# Nanobody swaps against a prohead protease

A tryptophan on one of the target's strands marks this site, among other aromatic side chains and beside loops rich in acidic residues. The target is a prohead protease from unclassified Eubacteriales, possibly a single domain of it, and the binder is a 123-residue nanobody. All structures and changes in binding described here are computed predictions, not measurements.

Target sequence: MNIKQIVNDTLSNDEQLTNLIGQNKIWFIKAPATENPFITFFIYDEYGKLYTDDIEEKTEYKVQVDIWSETDYTEIEERVVEVMENNNFTRASAQDFYEDDSNIYHKVLRYNYIKERGR

Starting nanobody: QVKLEESGGGSVQAGGSLRLSCAASGHIYYYNAMGWFRQVPGKEREGVARILLVMDSTWYADSVRDRFTISQDNAKNTVYLQMNSLKLEDTAIYYCTLRGRVFSSSEEYYTVWGQGTQVTVSS

The predicted pose of the binder on its target:
């Protein structure tokens, strides 16, 4: 299972999160026309972590999860953090932004994930 | 190091149309915004239109609303400004821009500027 699928399933299979934001609200990179709140994610870096016999045994991925909301996103953020950390993602940073032109909050959560070969 | 390649522009009679294009080379993120500013010589640059790439959210200055349309083609990393019903006051140098974010403890932004494209509207 690749990292894109792992992130998608981690977020989309959580019933508490999907109850907060609705169905079909989690998208790789770009959302189609949809109402906020919604979540996008992408992988912004990939690094070999462990090698044996010149074979990469573990890969570290750097994942960004974006929460887009016109209103208070505190519960959504708290649930995303819990879901990600319970599934072996380690939080690297968190930042808040506001897009004045679109009148929308953008919460950025960055995670590290180590994937073993063949998983 | 994103670079912006602008095209389009030129001269047109009032009431006519032009289409500007701006292609980004290098790595861009969908949380970036792209758009145009314009400048009449001797005046300050003013925003014209912007699009938030992640969700196609658009913004327009009041002076161009309903006449100009910004859109994107993600496969080409290109945004377009369709300029209809052009007026004499739309004559300016049009600069493509990309607004990105600096990920740090502060909410900082940066802007990449194109080299500019002349649009001239005559009577």
């Amino acid at each position: 299972m690749n990292i894109k699928q792992i992130v998608n399933d981690t977020l989309s299979n959580d019933e508490q999160l999907t109850n907060l934001i609705g169905q079909n609200k989690i998208w790789f990179i770009k959302a189609p026309a949809t109402e906020n709140p919604f979540i996008t994610f992408f992988i912004y870096d990939e690094y070999g972590k462990l090698y044996t016999d010149d074979i990469e045994e573990k890969t570290e991925y750097k994942v960004q999860v974006d929460i887009w909301s016109e209103t208070d996103y505190t519960e959504i953020e708290e649930r995303v953090v819990e879901v990600m950390e319970n599934n072996n993602f380690t939080r690297a940073s968190a930042q808040d932004f506001y897009e004045d032109d679109s009148n929308i909050y953008h919460k950025v959560l960055r995670y590290n994930y180590i994937k073993e070969r063949g998983r | 190091q994103v670079k912006l390649e602008e095209s389009g522009g030129g001269s047109v009679q009032a009431g006519g149309s032009l289409r500007l294009s701006c292609a980004a080379s290098g790595h861009i993120y969908y949380y970036n915004a792209m758009g145009w500013f314009r400048q009449v010589p001797g005046k300050e640059r003013e925003g014209v239109a912007r699009i938030l790439l992640v969700m196609d959210s658009t913004w327009y200055a009041d002076s161009v609303r309903d006449r100009f349309t910004i859109s994107q083609d993600n496969a080409k990393n290109t945004v377009y400004l369709q300029m209809n019903s052009l007026k004499l006051e739309d004559t300016a140098i049009y600069y493509c821009t990309l607004r990105g974010r600096v990920f740090s403890s502060s909410e900082e932004y940066y802007t990449v500027w194109g080299q500019g494209t002349q649009v001239t509207v005559s009577s």

Numbering is sequential along each chain, without an antibody scheme. Each step modifies the running best and is compared with it.

## Step 1: Met55Ala

The predicted effect is strongly negative. The binder's Met55, in CDR2, rests against target Phe38 and Ile104, and with alanine there the complex has no reliable pose. Losing that hydrophobic contact may be enough to unsettle the starting interface, which is retained.

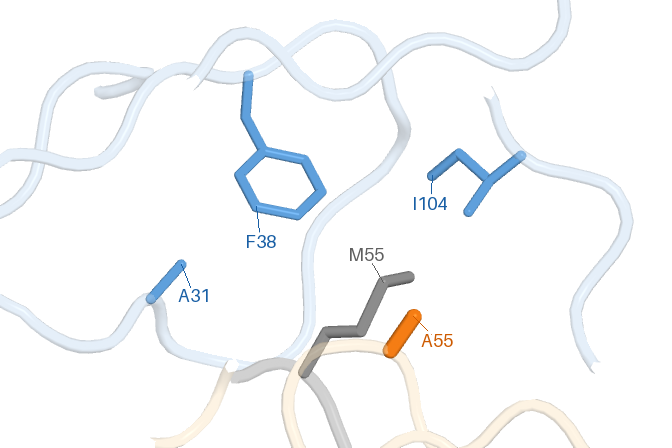
Met55Ala near target Ala31, Phe38 and Ile104, with the old side chain gray, the new one orange and target residues blue. These views use one predicted model apiece and draw its polar contacts as dashes; a bond that most other predictions lack is treated as absent in the text.

## Step 2: Ser57Arg/Val102Gly

The calculation favors this pair, and it becomes the running best. In CDR2, Ser57 hydrogen-bonds to target Ser102; arginine bonds to that residue's backbone and also forms a salt bridge with target Glu70. In CDR3, Val102 grazes target Gln95 and Phe97, while glycine grazes Tyr98.

The pose also shifts. Binder Tyr29 gains target Ile29 and binder Asn32 bonds to target Glu99, while binder Tyr30 leaves target Ile29 and Lys30, and binder Tyr31 leaves target Phe42. The salt bridge plausibly helps, but neither swap is tested alone.

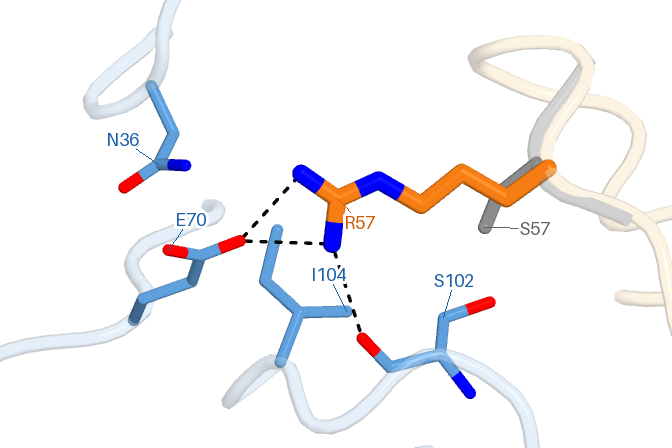
Ser57Arg with target Asn36, Glu70, Ser102 and Ile104.

## Step 3: Arg50Asn/Leu52Phe

This variant scores far below the running best and is dropped. In CDR2, Arg50 pairs with target Asp101 and Leu52 lies against target Glu99. No dependable pose emerges after the swaps, so the lost charge, the bulkier ring or both could be responsible.

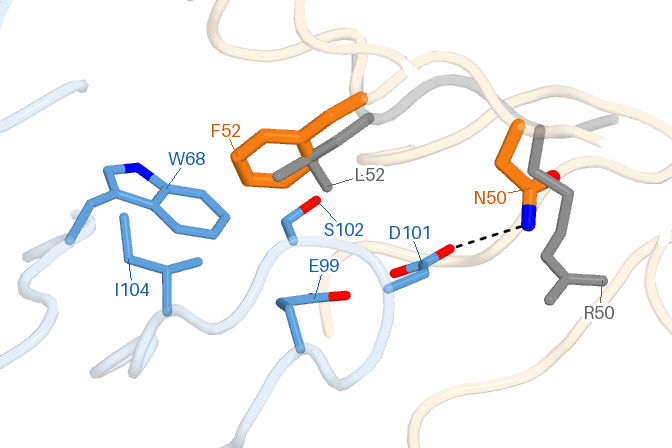
Arg50Asn/Leu52Phe with target Trp68, Glu99, Asp101, Ser102 and Ile104.

## Step 4: Met55Leu/Phe103Tyr

The modelled interaction gets much weaker, and the pair is discarded. Binder Met55 touches target Phe38 and Ile104, and Phe103 in CDR3 touches target Asp100. Branching the first and adding a hydroxyl to the second look conservative, yet the placement becomes too uncertain to show what goes wrong.

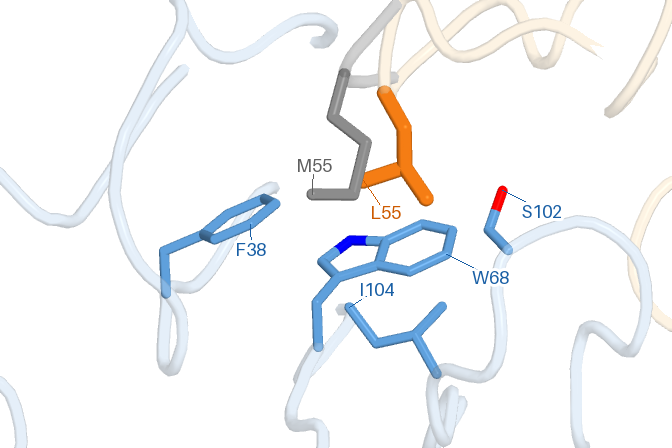
Met55Leu with target Phe38, Trp68, Ser102 and Ile104.

## Step 5: Arg101Pro

The nanobody is predicted to bind more tightly, and proline is carried forward. Arg101 in CDR3 contacts target Phe97 and Val108 but brings its positive charge close to target Arg110. Proline keeps only the Phe97 contact. Relief of charge repulsion is the likely benefit, apparently outweighing the lost packing.

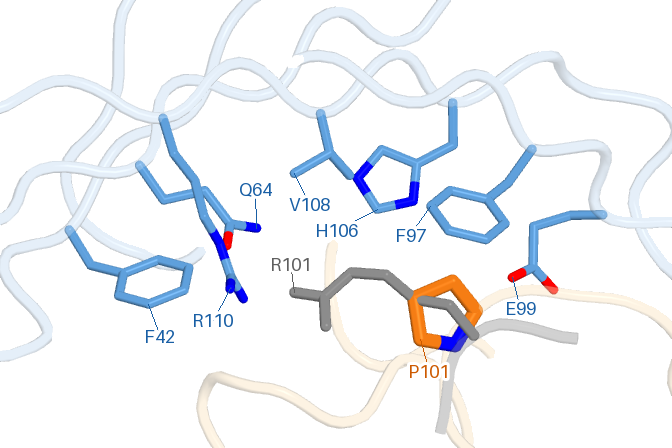
Arg101Pro with target Phe42, Gln64, Phe97, Glu99, His106, Val108 and Arg110.

## Step 6: Tyr30Trp/Gly102Met

These swaps are disfavored by the calculation and are not kept. Tyr30 in CDR1 now lies against target Phe42 and Tyr44 and bonds to the Tyr44 backbone; tryptophan touches Tyr44 and Arg110, without that bond. Binder Met102 presses on target Glu99 and Asp100, which glycine only skims. Meanwhile binder Phe103 and Ser104 lose their hold on Asp100, suggesting that the added bulk displaces CDR3.

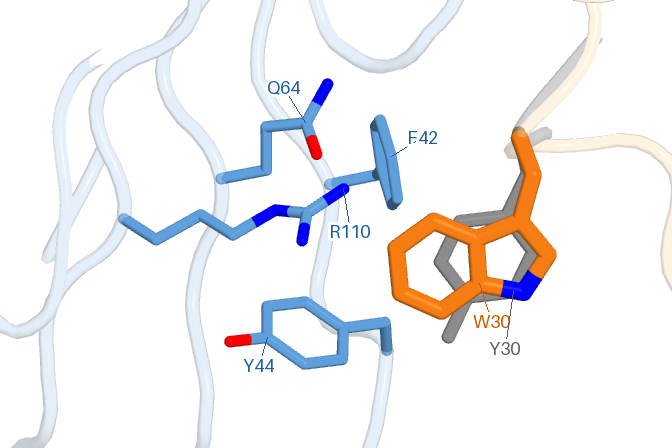
Tyr30Trp with target Phe42, Tyr44, Gln64 and Arg110.

## Step 7: Asn32Tyr/Gly102His

Predicted binding falls sharply, leaving the running best unchanged. Asn32 in CDR1 hydrogen-bonds to target Glu99 and His106, whereas tyrosine finds no stable partner. Binder His102, like glycine, only brushes the target. CDR1 also rearranges: Tyr29 leaves target Ile29, Tyr30 trades target Tyr44 for Ile29, and Tyr31 reaches target Phe42 and Gln64. Losing the small amide's bonds may be the main cost, though histidine could contribute.

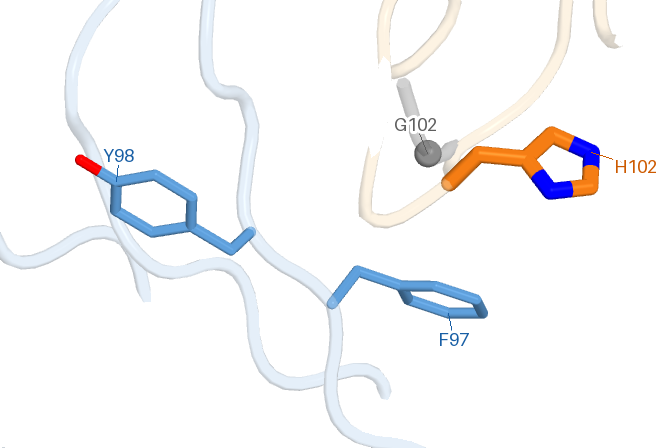
Gly102His with target Phe97 and Tyr98.

## Step 8: Tyr29Glu/Arg57Leu

The pair scores below the running best and is set aside. Glutamate in CDR1 still touches target Ile29 and Phe42, but puts a charge where a ring suited those hydrophobic neighbors. Binder Leu57 stays against target Ser102 while giving up arginine's backbone hydrogen bond and its salt bridge to Glu70. Either change could account for the decline.

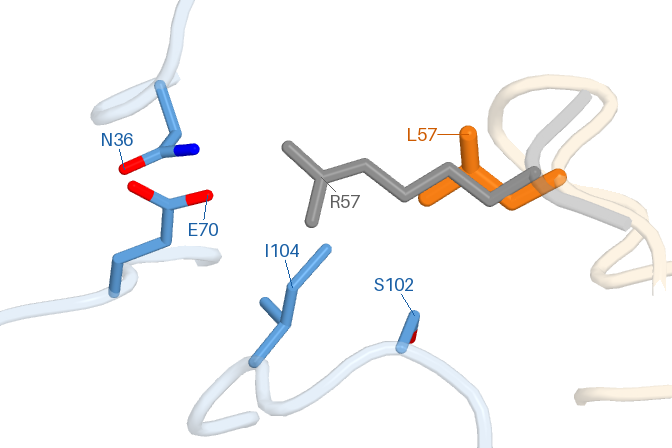
Arg57Leu with target Asn36, Glu70, Ser102 and Ile104.

## Step 9: Arg57Ile/Ser104Glu

Much weaker binding is predicted, so neither swap stays. Binder Ile57 retains only the packing against target Ser102. Ser104 in CDR3 hydrogen-bonds to target Asp100 and Asp101; glutamate loses those bonds and sets a negative charge beside Asp100. Repulsion probably compounds the loss of polar contacts.

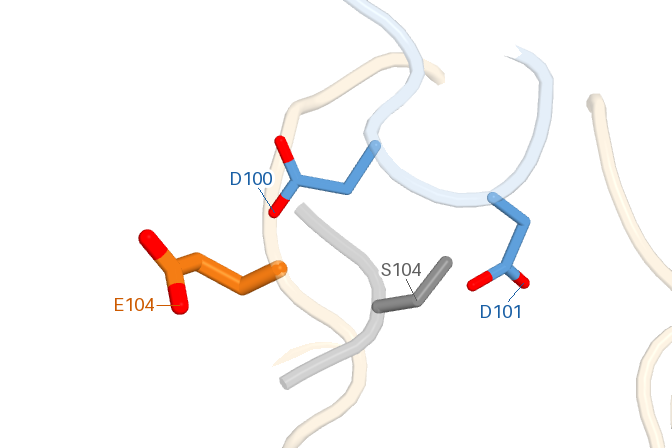
Ser104Glu with target Asp100 and Asp101.

## Step 10: Arg50Ile/Ser104Leu

The calculation strongly disfavors this combination, which is dropped. Binder Arg50 and Ser104 both engage target Asp101, and the serine also holds Asp100. Hydrophobic side chains can replace neither a salt bridge nor a hydroxyl's bonds, which may be why no convincing pose is found.

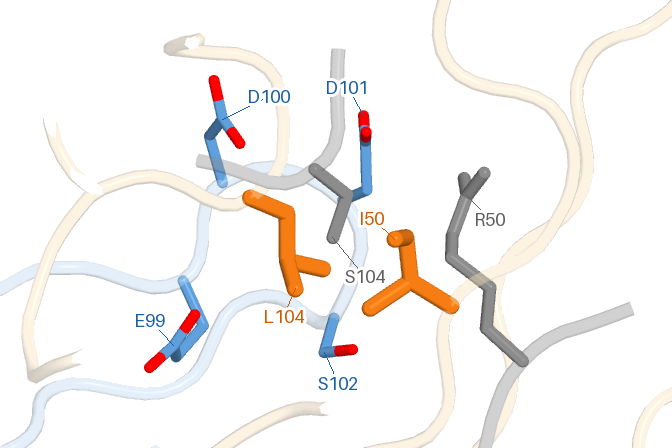
Arg50Ile/Ser104Leu with target Glu99, Asp100, Asp101 and Ser102.

## Step 11: Tyr29Asp/Arg99Gly

The predicted effect is large and negative, and the running best stands. Binder Tyr29 covers target Ile29 and Phe42, while Arg99 in CDR3 forms a salt bridge with target Glu99. The swaps remove both the ring and the positive charge. The resulting pose is unreliable, and their shares of the loss are unknown.

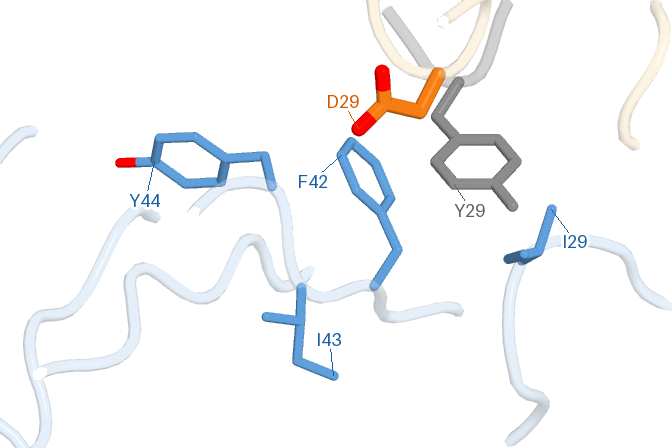
Tyr29Asp, laid onto the earlier design's pose, with target Ile29, Phe42, Ile43 and Tyr44.

## Step 12: Val54Ile/Pro101Phe

The modelled interaction weakens greatly, and the pair is rejected. Val54 in CDR2 sits against target Thr40 and Trp68, with a backbone-to-backbone hydrogen bond to Ala31. Isoleucine adds target Lys30 and Phe38 but loses that bond. Binder Phe101 reaches beyond target Phe97 to His106 and Val108. The wider packing may not make up for the backbone bond, or the ring may crowd its neighbors.

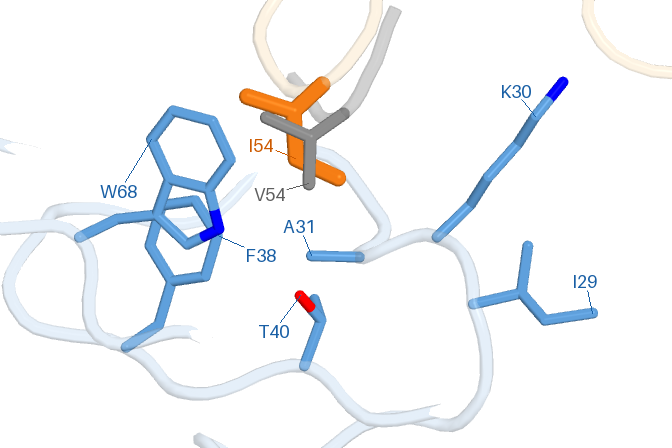
Val54Ile with target Ile29, Lys30, Ala31, Phe38, Thr40 and Trp68.

## Step 13: Met55Ala/Arg99Lys

This variant scores above the running best and replaces it. Binder Ala55 keeps target Phe38 but lets go of Ile104, and Lys99 preserves the salt bridge to target Glu99. Elsewhere, binder Arg57 gains a bond to the backbone of target Glu35, the Gly102 backbone bonds to target Glu99, and Phe103 meets target Tyr98. Binder Tyr30 loses its bond to target Tyr44.

Met55Ala alone was strongly disfavored in step 1, so its effect appears to depend on context. Lysine, the swaps kept since then, or both may accommodate it.

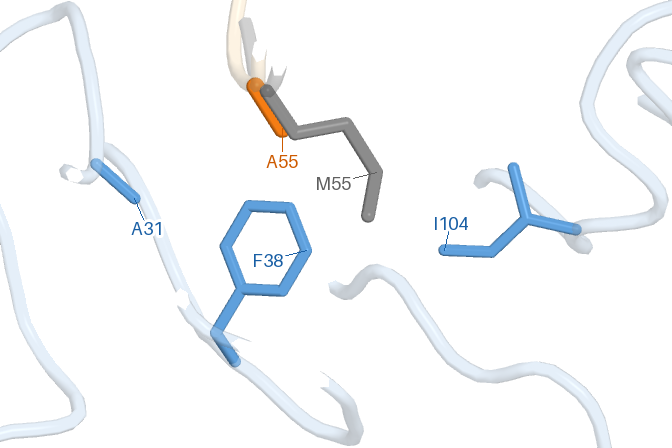
Met55Ala with target Ala31, Phe38 and Ile104.

## Step 14: Tyr29Asp/Arg57Leu

The nanobody is predicted to bind far more weakly, and both swaps are discarded. Binder Asp29 keeps target Phe42 but loses Ile29. Binder Leu57 forfeits the Glu70 salt bridge and the bonds to the target backbone at Glu35 and Ser102. In CDR3, Gly102 loses its bond to target Glu99, and Phe103 moves from target Tyr98 and Asp100 to Phe97. The disturbance seems to spread beyond the swapped positions.

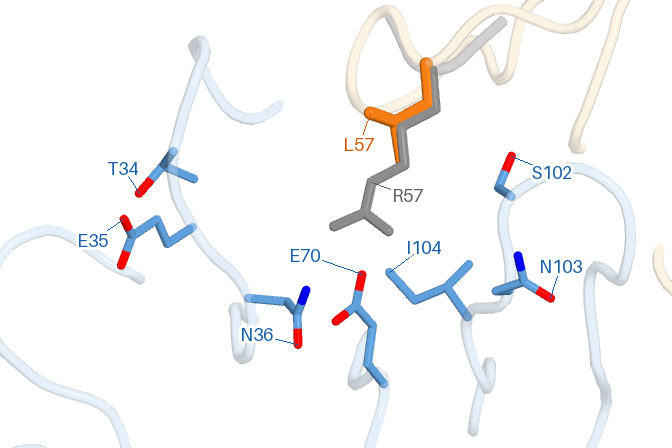
Arg57Leu with target Thr34, Glu35, Asn36, Glu70, Ser102, Asn103 and Ile104.

## Step 15: Leu53Phe

This swap scores far below the running best and is not kept. Leucine and phenylalanine at this CDR2 position both make only glancing contact with target Lys30. That lysine, however, loses its salt bridge with binder Asp56 and instead hydrogen-bonds to framework Asn74. The ring may thus act indirectly, by breaking up a neighboring charge pair.

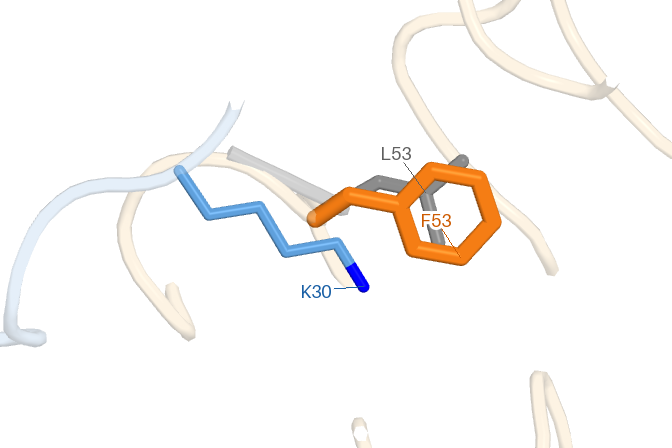
Leu53Phe with target Lys30.

## Step 16: Pro101Met

Predicted binding is essentially unchanged, so proline stays. Binder Met101 keeps target Phe97 and adds His106 and Val108, to no evident benefit. This fits the idea that removing the charge matters more here than filling space. It also hints that Val54Ile contributed to the loss in step 12, although methionine is more flexible than phenylalanine.

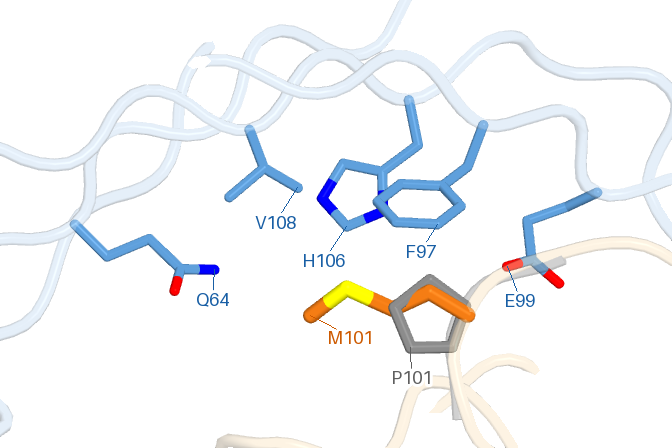
Pro101Met with target Gln64, Phe97, Glu99, His106 and Val108.

## The resulting design

The overall best comes from step 13 and carries Met55Ala/Ser57Arg/Arg99Lys/Arg101Pro/Val102Gly. It scores far above the starting nanobody, with a confidently predicted interface.

Final nanobody: QVKLEESGGGSVQAGGSLRLSCAASGHIYYYNAMGWFRQVPGKEREGVARILLVADRTWYADSVRDRFTISQDNAKNTVYLQMNSLKLEDTAIYYCTLKGPGFSSSEEYYTVWGQGTQVTVSS

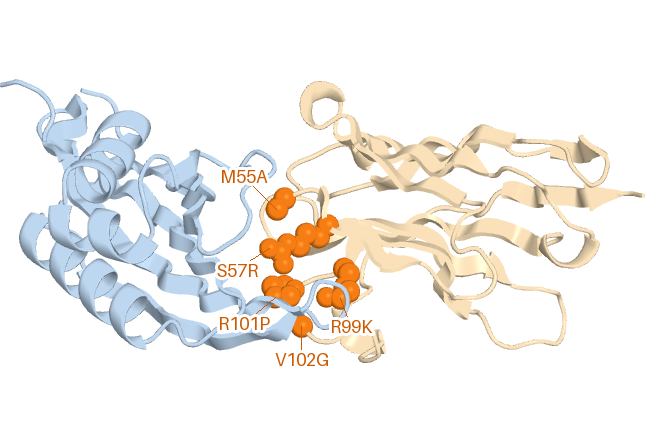
The whole final complex, with the target pale blue, the binder pale orange and side chains that differ from the start as orange spheres.

## What this target wants

The predictions favor complementary charges: binder Arg50 for target Asp101, Arg57 for Glu70, lysine or arginine at 99 for Glu99, and Asp56 for Lys30. Small polar residues complete the network, with binder Asn32 bonding to target Glu99 and His106, and Ser104 to Asp100 and Asp101. Glycine at binder position 102 leaves its backbone free to meet target Glu99.

On the hydrophobic surface, the favored design places Tyr29 against target Ile29 and Phe42, Tyr30 against Tyr44, and Phe103 against Tyr98. Binder Leu52 and Val54 cover target Trp68, with the valine's backbone bonded to Ala31. Position 101 is best left uncharged beside target Phe97, where proline and methionine score alike. Alanine at 55 suits target Phe38 in the final context but not the starting one.

The calculations argue against positive charge near target Arg110, acids at binder positions 29 and 104, hydrophobic replacements for Arg50 or Arg57, and added bulk at 32, 53, 54 or 102. Most of these cautions rest on paired swaps, and only those for positions 53 and 101 come from single changes. Extra packing alone brings no predicted gain here, so the hydrogen bonds and salt bridges deserve priority.